The target is an SCP2 domain-containing protein from Bacillota, and the sequence used may be just one domain of it. The antibody Fv was modelled against an acidic site made up of helical surface and neighbouring loops, including the target's C-terminal tail.

Target sequence: MATHQEIKESLMCFLDNYQKNERLKIMNRDWNRVISILVRDNQSQFTMVLEKGVLEIKEGAAQNPDLTVEADSEVLADLFYGDITPTEPYINGTLKILGSEEDILRLDFISLLIWGE

Starting Fv: VH: EVQLVQSGAEVKKPGSSVKVSCKASGGDFRRSAISWVRQAPGQGLEWMGVINLRYGLTNYAQKFQGRVTITADESTSTAYMELSSLRSEDTAVYYCARRIRVSYGIRTIYWGQGTLVTVSS VL: NFMLTQPHSVSESPGKTVTISCTRSSGDIGSYRIQWYQQRPGSAPTTVIYEDTNRPSGVPDRFSGSIDSSSNSASLTISGLKTEDEADYYCQSYRRGNYIAVFGGGTKLTVL

Computed backbone of the complex, before any changes:
């Protein structure tokens, strides 16, 4: 089981890779979303805020998120460090994402651009 | 302390298979991705494939697809690489390399000592 | 697919500084983690830099890694060269996330 601090560090790694990608910032200029991150097995909660192409990470879950991402701590750490792609975990139910189909597809596309082909 | 200990050198005939083991110690075995990398005499490092141990997910270099199988046994903390239909050009030193998340975002790579596989008649 | 291009060889005198380049042919080098490995003759590779700039425990601080987005390249810099630094050096990056690896061709460092 990964700790709260380890998940936070993985999120900072994800944020750093997002910030280096100018194409993502431009692509997401008009995609303003609040994404809750729920860590199933250690009860940690975080929020990703996308606003005008800028990504910010906050402690705790959002009250009214546009999307909710839920998985066990080791899965989330692996995802945010870029050690796995979200596709297989999402298909097999290990990674649960609640939101509109369109928003979920956008998240998948963002992950492909951050971690390559 | 993270250590990788590989099985001993092998001499194989063309057309046969070889299975090399890589026993990992230290750290959480399931936090590992174990790659297999070979080096022919006088040549550079060539990636063969990887297993992500938590998920059992494998990826193989296209060159080895269909001939290589990478597996792991969590109960013994051991990864295996099997290469089939051996040819003389498969003569190389075979390395395992373990990427492991140890603590607070420290994610580094440890190498096994190498296993010489000689393919000759 | 992409390639990592390293110089075939570099040489420099003891006490001096050498820089070994690693240029990525496509995709932004800053989007993928770069490792550097040292391989002395007859030995297994060892990691001297992981994830662009980090030194494993036991690696001297005269080894440093850097990324240059403008040239789409990574560099390994070794200052205060010692004769024991004579080795082959490989850069390594990823094609997909951090698990499909691609190696550079390697650079032979000679310390004269």
């Amino acid at each position: 089981m990964a700790t709260h601090q380890e998940i936070k560090e993985s999120l900072m790694c994800f944020l750093d890779n997002y910030q280096k990608n100018e194409r993502l910032k431009i692509m997401n200029r008009d995609w303003n979303r609040v994404i809750s991150i729920l860590v199933r097995d250690n009860q940690s909660q975080f929020t990703m805020v996308l606003e005008k192409g800028v990504l910010e990470i906050k402690e705790g879950a959002a009250q009214n998120p546009d999307l909710t991402v839920e998985a066990d701590s080791e899965v989330l750490a692996d995802l945010f460090y870029g050690d796995i792609t979200p596709t297989e975990p999402y298909i097999n139910g290990t990674l649960k994402i609640l939101g509109s189909e369109e928003d979920i597809l956008r998240l998948d596309f963002i992950s492909l651009l951050i971690w390559g082909e | 302390e993270v250590q990788l200990v590989q099985s001993g050198a092998e001499v194989k005939k063309p057309g046969s298979s070889v299975k090399v083991s890589c026993k990992a110690s230290g750290g959480d075995f399931r936090r590992s991705a174990i790659s297999w990398v070979r080096q022919a005499p006088g040549q550079g490092l060539e990636w063969m494939g990887v297993i992500n141990l938590r998920y059992g997910l494998t990826n193989y270099a296209q060159k080895f697809q269909g001939r290589v199988t990478i597996t792991a046994d969590e109960s013994t903390s051991t990864a295996y690489m099997e290469l089939s239909s051996l040819r003389s050009e498969d003569t190389a030193v075979y390395y395992c390399a373990r990427r492991i998340r140890v603590s607070y975002g420290i994610r580094t790579i440890y190498w096994g000592q190498g296993t010489l596989v000689t393919v000759s008649s | 697919n992409f390639m990592l291009t390293q110089p075939h060889s570099v040489s420099e005198s003891p006490g001096k500084t050498v820089t070994i380049s690693c240029t990525r042919s496509s995709g932004d080098i800053g989007s993928y983690r770069i490792q550097w490995y040292q391989q002395r003759p007859g030995s297994a590779p060892t990691t001297v830099i992981y994830e662009d700039t980090n030194r494993p425990s036991g690696v001297p601080d005269r080894f440093s890694g850097s990324i240059d987005s403008s040239s789409n390249s990574a560099s390994l810099t070794i200052s205060g060269l010692k004769t024991e630094d004579e080795a082959d050096y490989y850069c390594q990056s990823y094609r997909r996330g951090n698990y499909i690896a691609v190696f550079g061709g390697g650079t032979k460092l000679t310390v004269l």

Structures and outcomes were computed, not measured, with each change judged by how its predicted interface scored. Numbering is sequential along each chain and follows no antibody scheme.

In the starting model, heavy-chain Arg31, Arg54 and Arg101 formed salt bridges with target Glu74, with Arg31 also reaching target Glu6 and Arg101 reaching target Asp78. Heavy-chain Arg99 and Arg107 paired with target Asp83, and heavy-chain Tyr55 lay against target Asp78 and Ile84. The light chain covered the target from Tyr81 to Ile84 and along the tail, Trp115 to Glu117.

Step 1, heavy-chain R54N + light-chain R33L, came out far behind the starting design in the prediction. Arg54, in CDR-H2, had rested against target Glu74 in a salt bridge that neutral asparagine cannot make. Arg33, in CDR-L1, had only grazed target Cys13, Asn17 and Trp115. The variant could not be placed reliably on the target, so its new contacts are unknown. The lost charge pair is a tempting explanation, but either replacement could have been responsible.

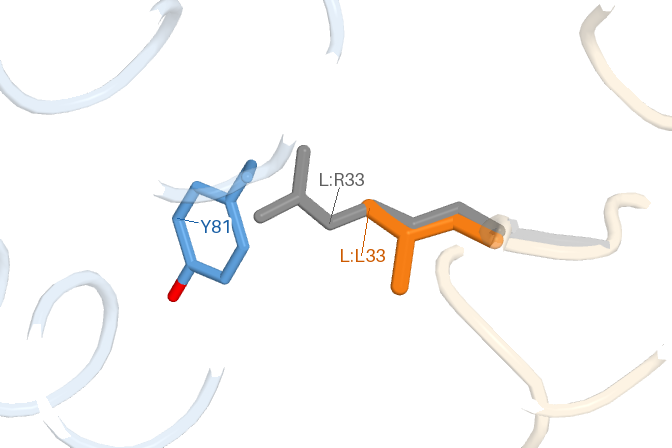
Light-chain R33L near target Tyr81, with the old binder overlaid on the new pose, the old side chain in gray, the new one in orange and the target in blue. In every panel, a dashed line is a polar contact in that particular model; some don't hold up in repeat predictions, and the text doesn't count them.

Step 2 combined heavy-chain R101I + light-chain R33W and also scored far below the start. Arg101, in CDR-H3, had bridged target Glu74 and Asp78 while leaning on Tyr81. Trading two positive side chains for hydrophobic ones probably suited this acidic surface poorly, but no dependable pose emerged to show which mattered more.

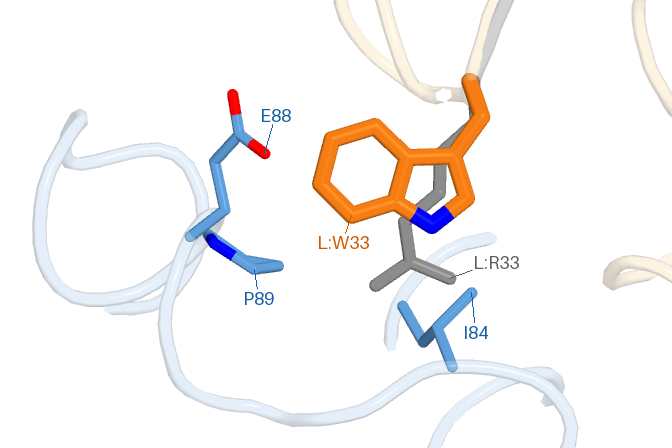
Light-chain R33W, overlaid on the new pose, with target Ile84, Glu88 and Pro89.

In step 3, heavy-chain R101Y alone scored about level with the start and was not kept. The tyrosine gave up arginine's salt bridges and instead lay against target Asp83, hydrogen bonding to it. Heavy-chain Arg31 exchanged target Glu6 for Asp78, and heavy-chain Tyr104 picked up target Ala2, while heavy-chain Gly105 and Arg107 let go of target Glu9 and Tyr81, respectively. The charge at 101 therefore seemed dispensable when other contacts could compensate.

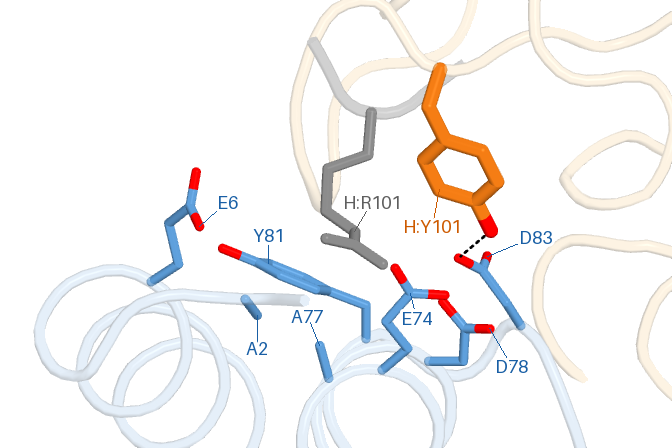
Heavy-chain R101Y among target residues including Glu74, Asp78, Tyr81 and Asp83.

Heavy-chain Y55V + R107Y, step 4, fell far below the start. Tyr55, in CDR-H2, had hydrogen bonded to target Asp78 and covered Asp78 and Ile84, and valine has neither the hydroxyl nor the reach for that. Arg107, in CDR-H3, had lain against target Tyr81 and paired with Asp83, using a charge that tyrosine lacks. Both losses could have hurt, and the modelled complex was too uncertain to interpret.

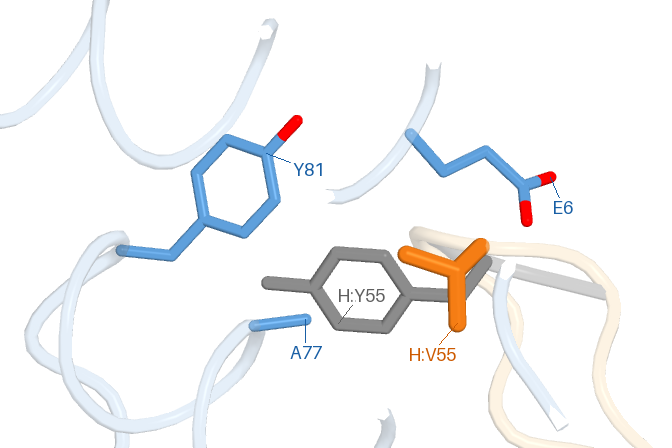
Heavy-chain Y55V, overlaid on the new pose, with target Glu6, Ala77 and Tyr81.

Step 5 tried heavy-chain G105W + R107Y, and the prediction put it far behind. Gly105, in CDR-H3, had made a backbone hydrogen bond to target Glu9. Tryptophan may have crowded that approach or restricted the loop, although there was no trustworthy pose to check. R107Y was shared with the previous step, which cast suspicion on it without isolating it.

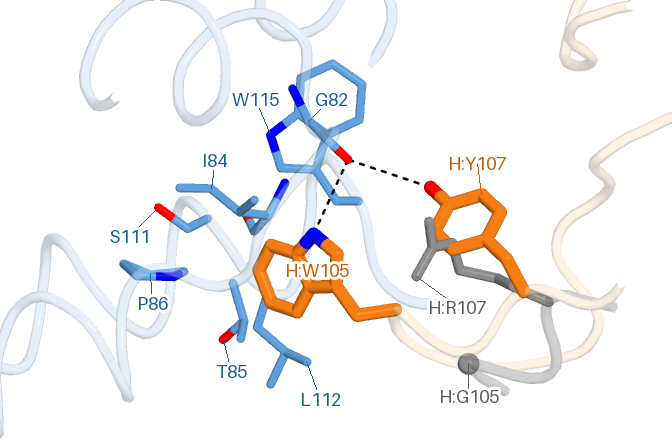
Heavy-chain G105W + R107Y, overlaid on the new pose, with target residues including Ile84, Thr85, Leu112 and Trp115.

Light-chain R33Y, alone in step 6, scored far below the start. The arginine's faint contacts with target Cys13, Asn17 and Trp115 do not explain so large a drop, and the tyrosine variant had no settled placement. The positive charge may have helped at a distance, or the side chain may have supported nearby loops. Losing it could also have contributed in steps 1 and 2.

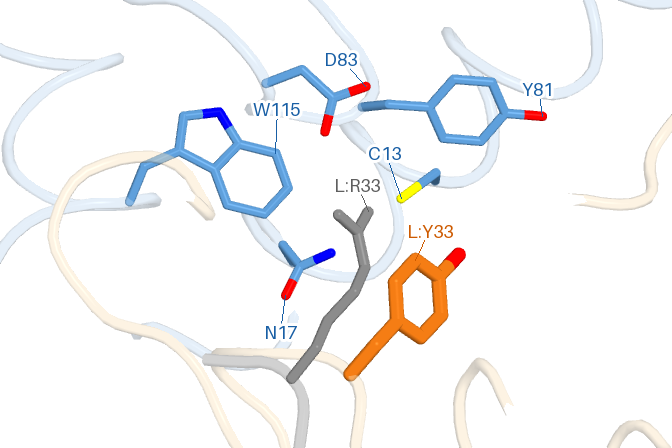
Light-chain R33Y with target Cys13, Asn17, Tyr81, Asp83 and Trp115.

Step 7, heavy-chain R101L + light-chain N98Y, came out far behind as well. Asn98, in CDR-L3, had fitted against target Gly82 and hydrogen bonded to the backbone of Tyr81 and Gly82, a close fit that a bulky ring might spoil. Leucine at 101 could offer neither arginine's salt bridges nor tyrosine's hydrogen bond. With the pose unreliable, both explanations remained guesses, and the start was still the best design so far.

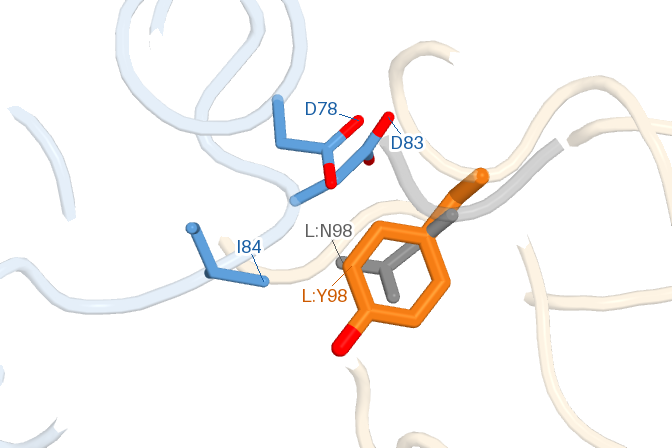
Light-chain N98Y, overlaid on the new pose, with target Asp78, Asp83 and Ile84.

Heavy-chain L53V, step 8, came out far ahead in the prediction and was carried forward. Neither leucine nor valine at this CDR-H2 position touched the target consistently, so contacts do not account for the gain. One possibility is that the smaller, beta-branched side chain helped seat the loop that presents heavy-chain Arg54 and Tyr55.

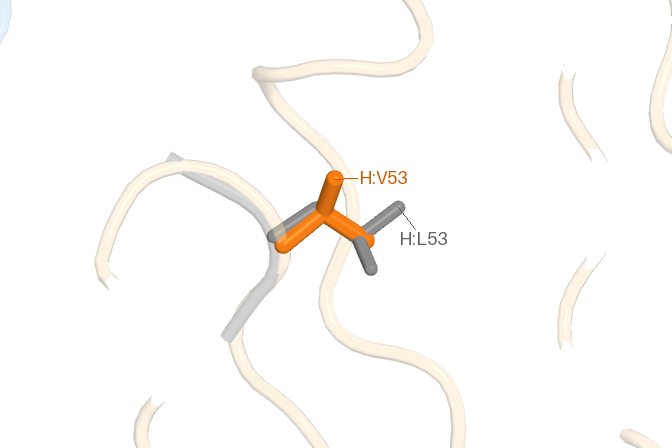
Heavy-chain L53V, with no target residue near enough to draw.

Step 9 added heavy-chain Y104D + light-chain R95H and roughly tied with the best design so far, so neither was kept. Tyr104, in CDR-H3, had rested on target Glu9, whereas aspartate only skimmed Glu6 and Glu9. In CDR-L3, histidine lost Arg95's marginal contact with target Glu117. Salt bridges appeared from heavy-chain Arg101 to target Glu6 and from light-chain Asp52 to target Lys20, perhaps offsetting the cost of placing an acid near acids.

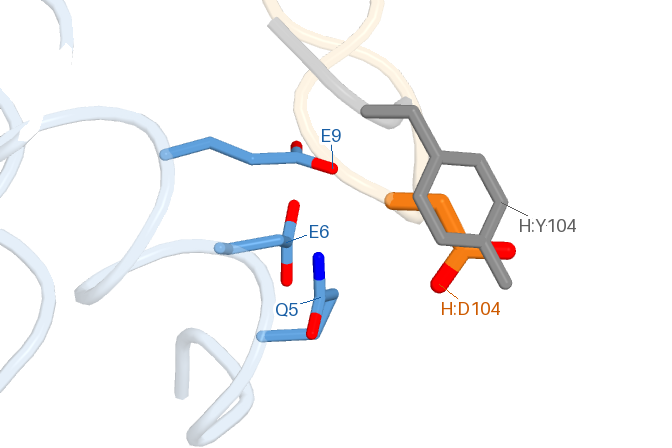
Heavy-chain Y104D beside target Gln5, Glu6 and Glu9.

Step 10, heavy-chain N52L + Y104G, scored above the best design so far, and both replacements were kept. Position 52, in CDR-H2, brushed target Asp83 and Ile84 before and after, while glycine at 104 gave up the contact with Glu9. Heavy-chain Arg31 settled against target Glu74, heavy-chain Arg101 reached target Glu6, and light-chain Tyr32 hydrogen bonded to the backbone of target Gly116. Hydrogen bonds from heavy-chain Gly105 to target Glu9 and from light-chain Asn98 to target Gly82 disappeared. A more flexible CDR-H3 or a more hydrophobic neighbour for target Ile84 might have helped, but the credit belongs to the pair.

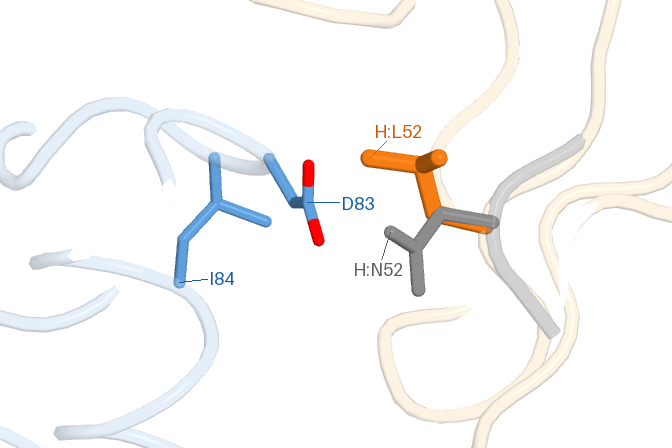
Heavy-chain N52L beside target Asp83 and Ile84.

In step 11, light-chain I34V scored about the same as the best design so far and was set aside. This CDR-L1 position had no lasting target contact with either residue, and shortening a branched hydrophobic side chain by one carbon appeared harmless.

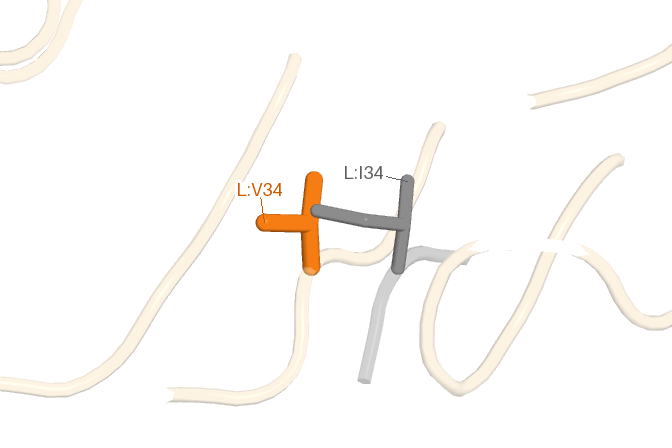
Light-chain I34V, with no target residue within drawing range.

Heavy-chain R31K + light-chain Y99R, step 12, came out behind. Lysine in CDR-H1 preserved Arg31's salt bridges to target Glu6 and Glu74. In CDR-L3, Tyr99 had lain against target Asp83 and Thr85, and arginine kept only the Asp83 contact, without forming a salt bridge. Contacts gained elsewhere, including a hydrogen bond from light-chain Tyr32 to target Glu117, did not rescue the pair. Lysine may have been a poorer partner for the acids, or arginine a poor fit at 99, but the contacts gave no clear cause.

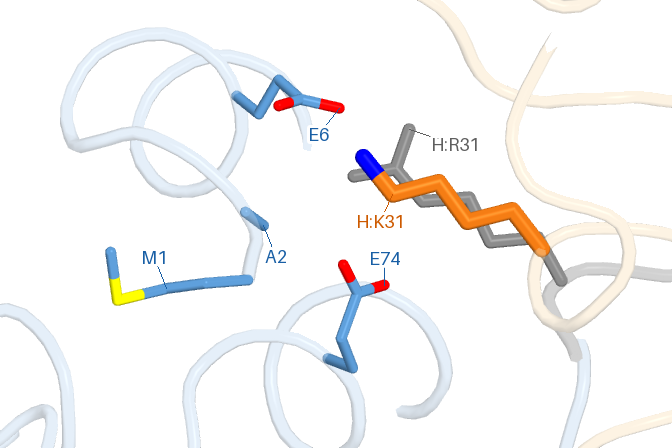
Heavy-chain R31K with target Met1, Ala2, Glu6 and Glu74.

Step 13 made heavy-chain R99N + R101K, both in CDR-H3, and scored far below the best design so far. Asparagine lost Arg99's salt bridge to target Asp83. Arg101 had been pairing with target Glu6, Glu74 and Asp78, yet lysine merely grazed Ala77, Asp78 and Tyr81. Light-chain hydrogen bonds to the backbone of target Tyr81 and Trp115 went too. Lysine apparently could not reproduce the contacts of arginine's broad guanidinium group, though the earlier tolerance of tyrosine at 101 suggests that losing Arg99 may have mattered considerably.

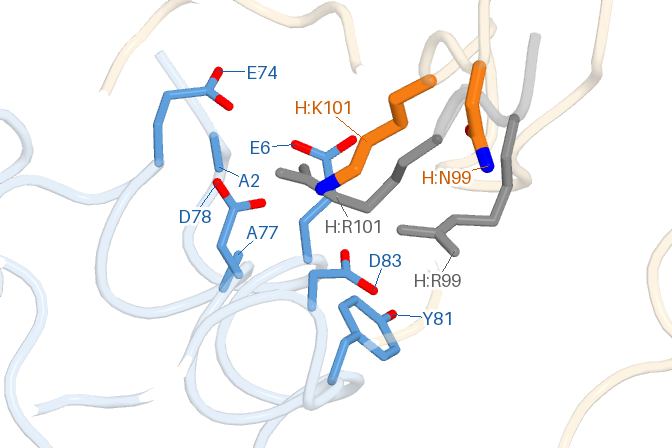
Heavy-chain R99N + R101K with target residues including Glu6, Glu74, Asp78, Tyr81 and Asp83.

Light-chain Y32S, step 14, came out about even and was not retained. Tyr32, in CDR-L1, had rested on target Gly116 and hydrogen bonded to its backbone, while the short serine made no consistent contact. The salt bridge from heavy-chain Arg101 to target Glu6 also lapsed. These contacts evidently counted for little in the prediction.

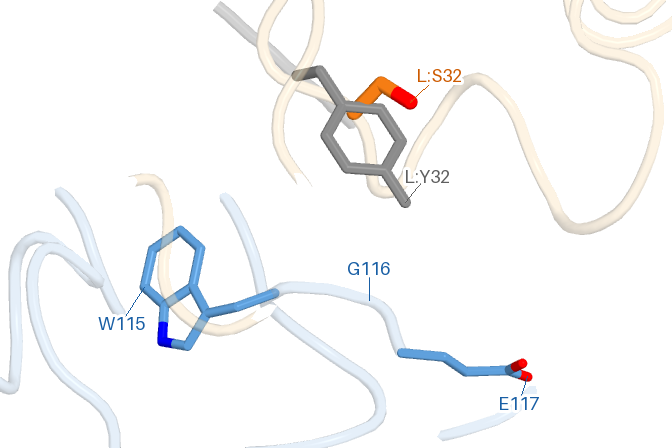
Light-chain Y32S beside target Trp115, Gly116 and Glu117.

With heavy-chain G105E, step 15 scored below the best design so far. Glycine had been just touching target Glu9, and glutamate held no contact there. Heavy-chain Arg101 lost target Glu6 and light-chain Tyr99 lost target Asp83, but both losses had also occurred harmlessly in step 14. Repulsion from the acidic helix or reduced backbone freedom seemed a likelier cause.

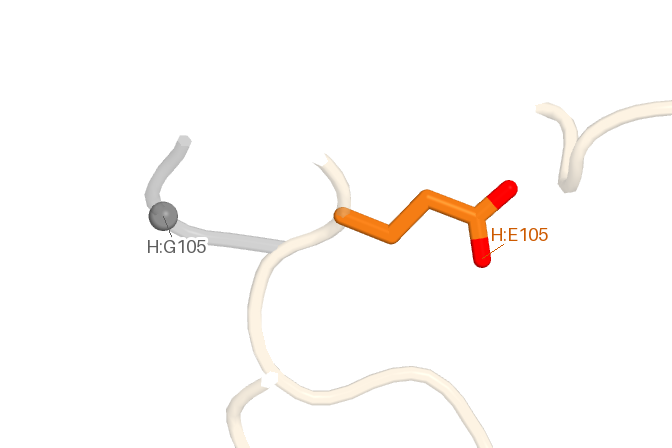
Heavy-chain G105E, overlaid on the new pose, with no target residue close enough to show.

Step 16, light-chain I34V + Y99K, came out ahead in the prediction, and both were carried forward. Val34 made no steady contact, while Lys99 left target Asp83 and Thr85 to form a salt bridge with Glu117. Light-chain Arg33 now paired with target Asp83, and heavy-chain Gly105 regained its bond to target Glu9. In exchange, heavy-chain Arg101 lost target Asp78, and light-chain Gly97 and Asn98 lost hydrogen bonds to the target backbone. Since I34V alone had been neutral on the same design, the lysine probably drove the gain, though it may have needed the valine.

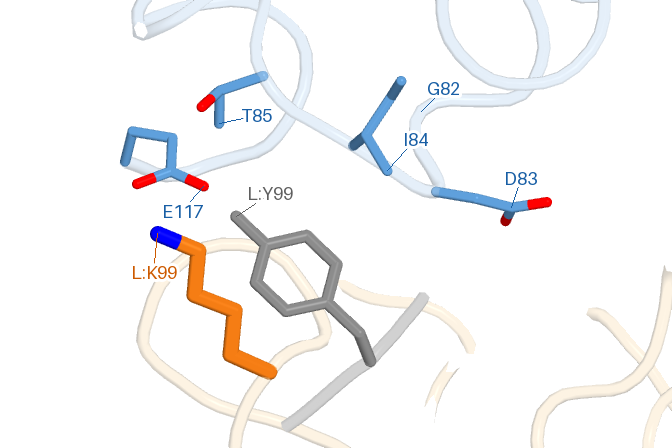
Light-chain Y99K with target Gly82, Asp83, Ile84, Thr85 and Glu117.

Heavy-chain D28E + R31I, step 17, landed far below the best design so far. Both positions are in CDR-H1, where glutamate at 28 kept a negative charge close to target Glu74. Isoleucine touched Glu74 but could not replace Arg31's salt bridges to it and Glu6. Heavy-chain Arg54 also lost its salt bridge to Glu74. Leaving those target acids with fewer positive partners was the likely problem, although neither replacement was tested alone.

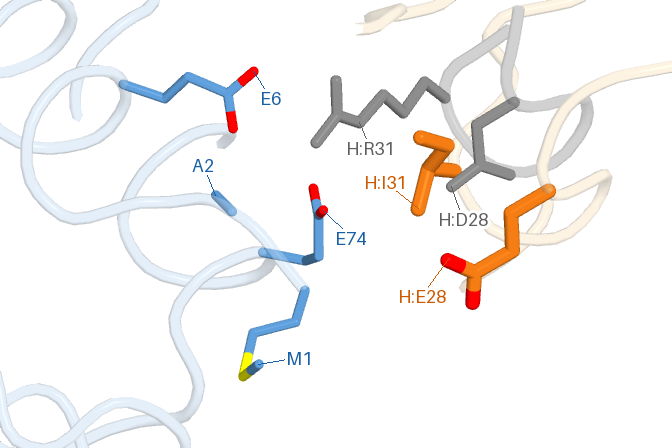
Heavy-chain D28E + R31I with target Met1, Ala2, Glu6 and Glu74.

The best design overall was the one from step 16, carrying heavy-chain N52L + L53V + Y104G and light-chain I34V + Y99K. It scored far above the start, and its interface was predicted with confidence.

Final Fv: VH: EVQLVQSGAEVKKPGSSVKVSCKASGGDFRRSAISWVRQAPGQGLEWMGVILVRYGLTNYAQKFQGRVTITADESTSTAYMELSSLRSEDTAVYYCARRIRVSGGIRTIYWGQGTLVTVSS VL: NFMLTQPHSVSESPGKTVTISCTRSSGDIGSYRVQWYQQRPGSAPTTVIYEDTNRPSGVPDRFSGSIDSSSNSASLTISGLKTEDEADYYCQSYRRGNKIAVFGGGTKLTVL

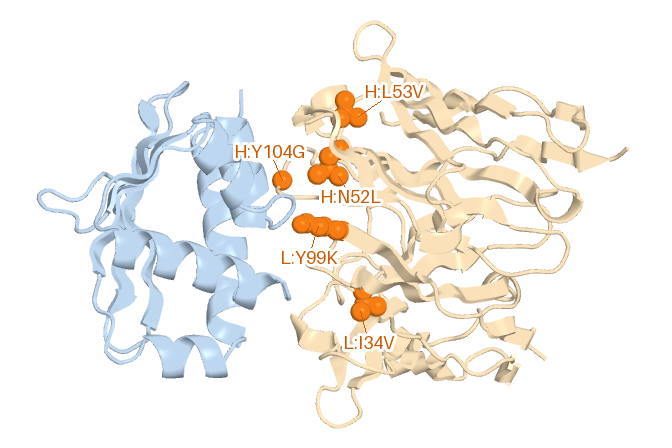
The whole final complex, with the target in pale blue, the binder in pale orange and the side chains that differ from the start as orange spheres.

Against this target, the predictions favored well-placed positive side chains facing the acidic site. Heavy-chain Arg31, Arg54 and Arg101 gathered around target Glu74 and nearby Glu6. Heavy-chain Arg99 and Arg107 joined light-chain Arg33 at target Asp83, and light-chain Lys99 reached target Glu117. Heavy-chain Tyr55 supplied a ring and a hydroxyl at target Asp78. The cleanest evidence for keeping a residue was at light-chain Arg33, since most of the others were changed only in pairs. Away from the main contacts, the predictions preferred valine at heavy-chain 53, and leucine at 52 together with glycine at 104.

There was room for tyrosine at heavy-chain 101 and serine at light-chain 32. Otherwise, the predictions argued against trading these arginines for neutral or hydrophobic residues, assuming that lysine can stand in for them, or putting a bulky or acidic side chain in place of heavy-chain Gly105.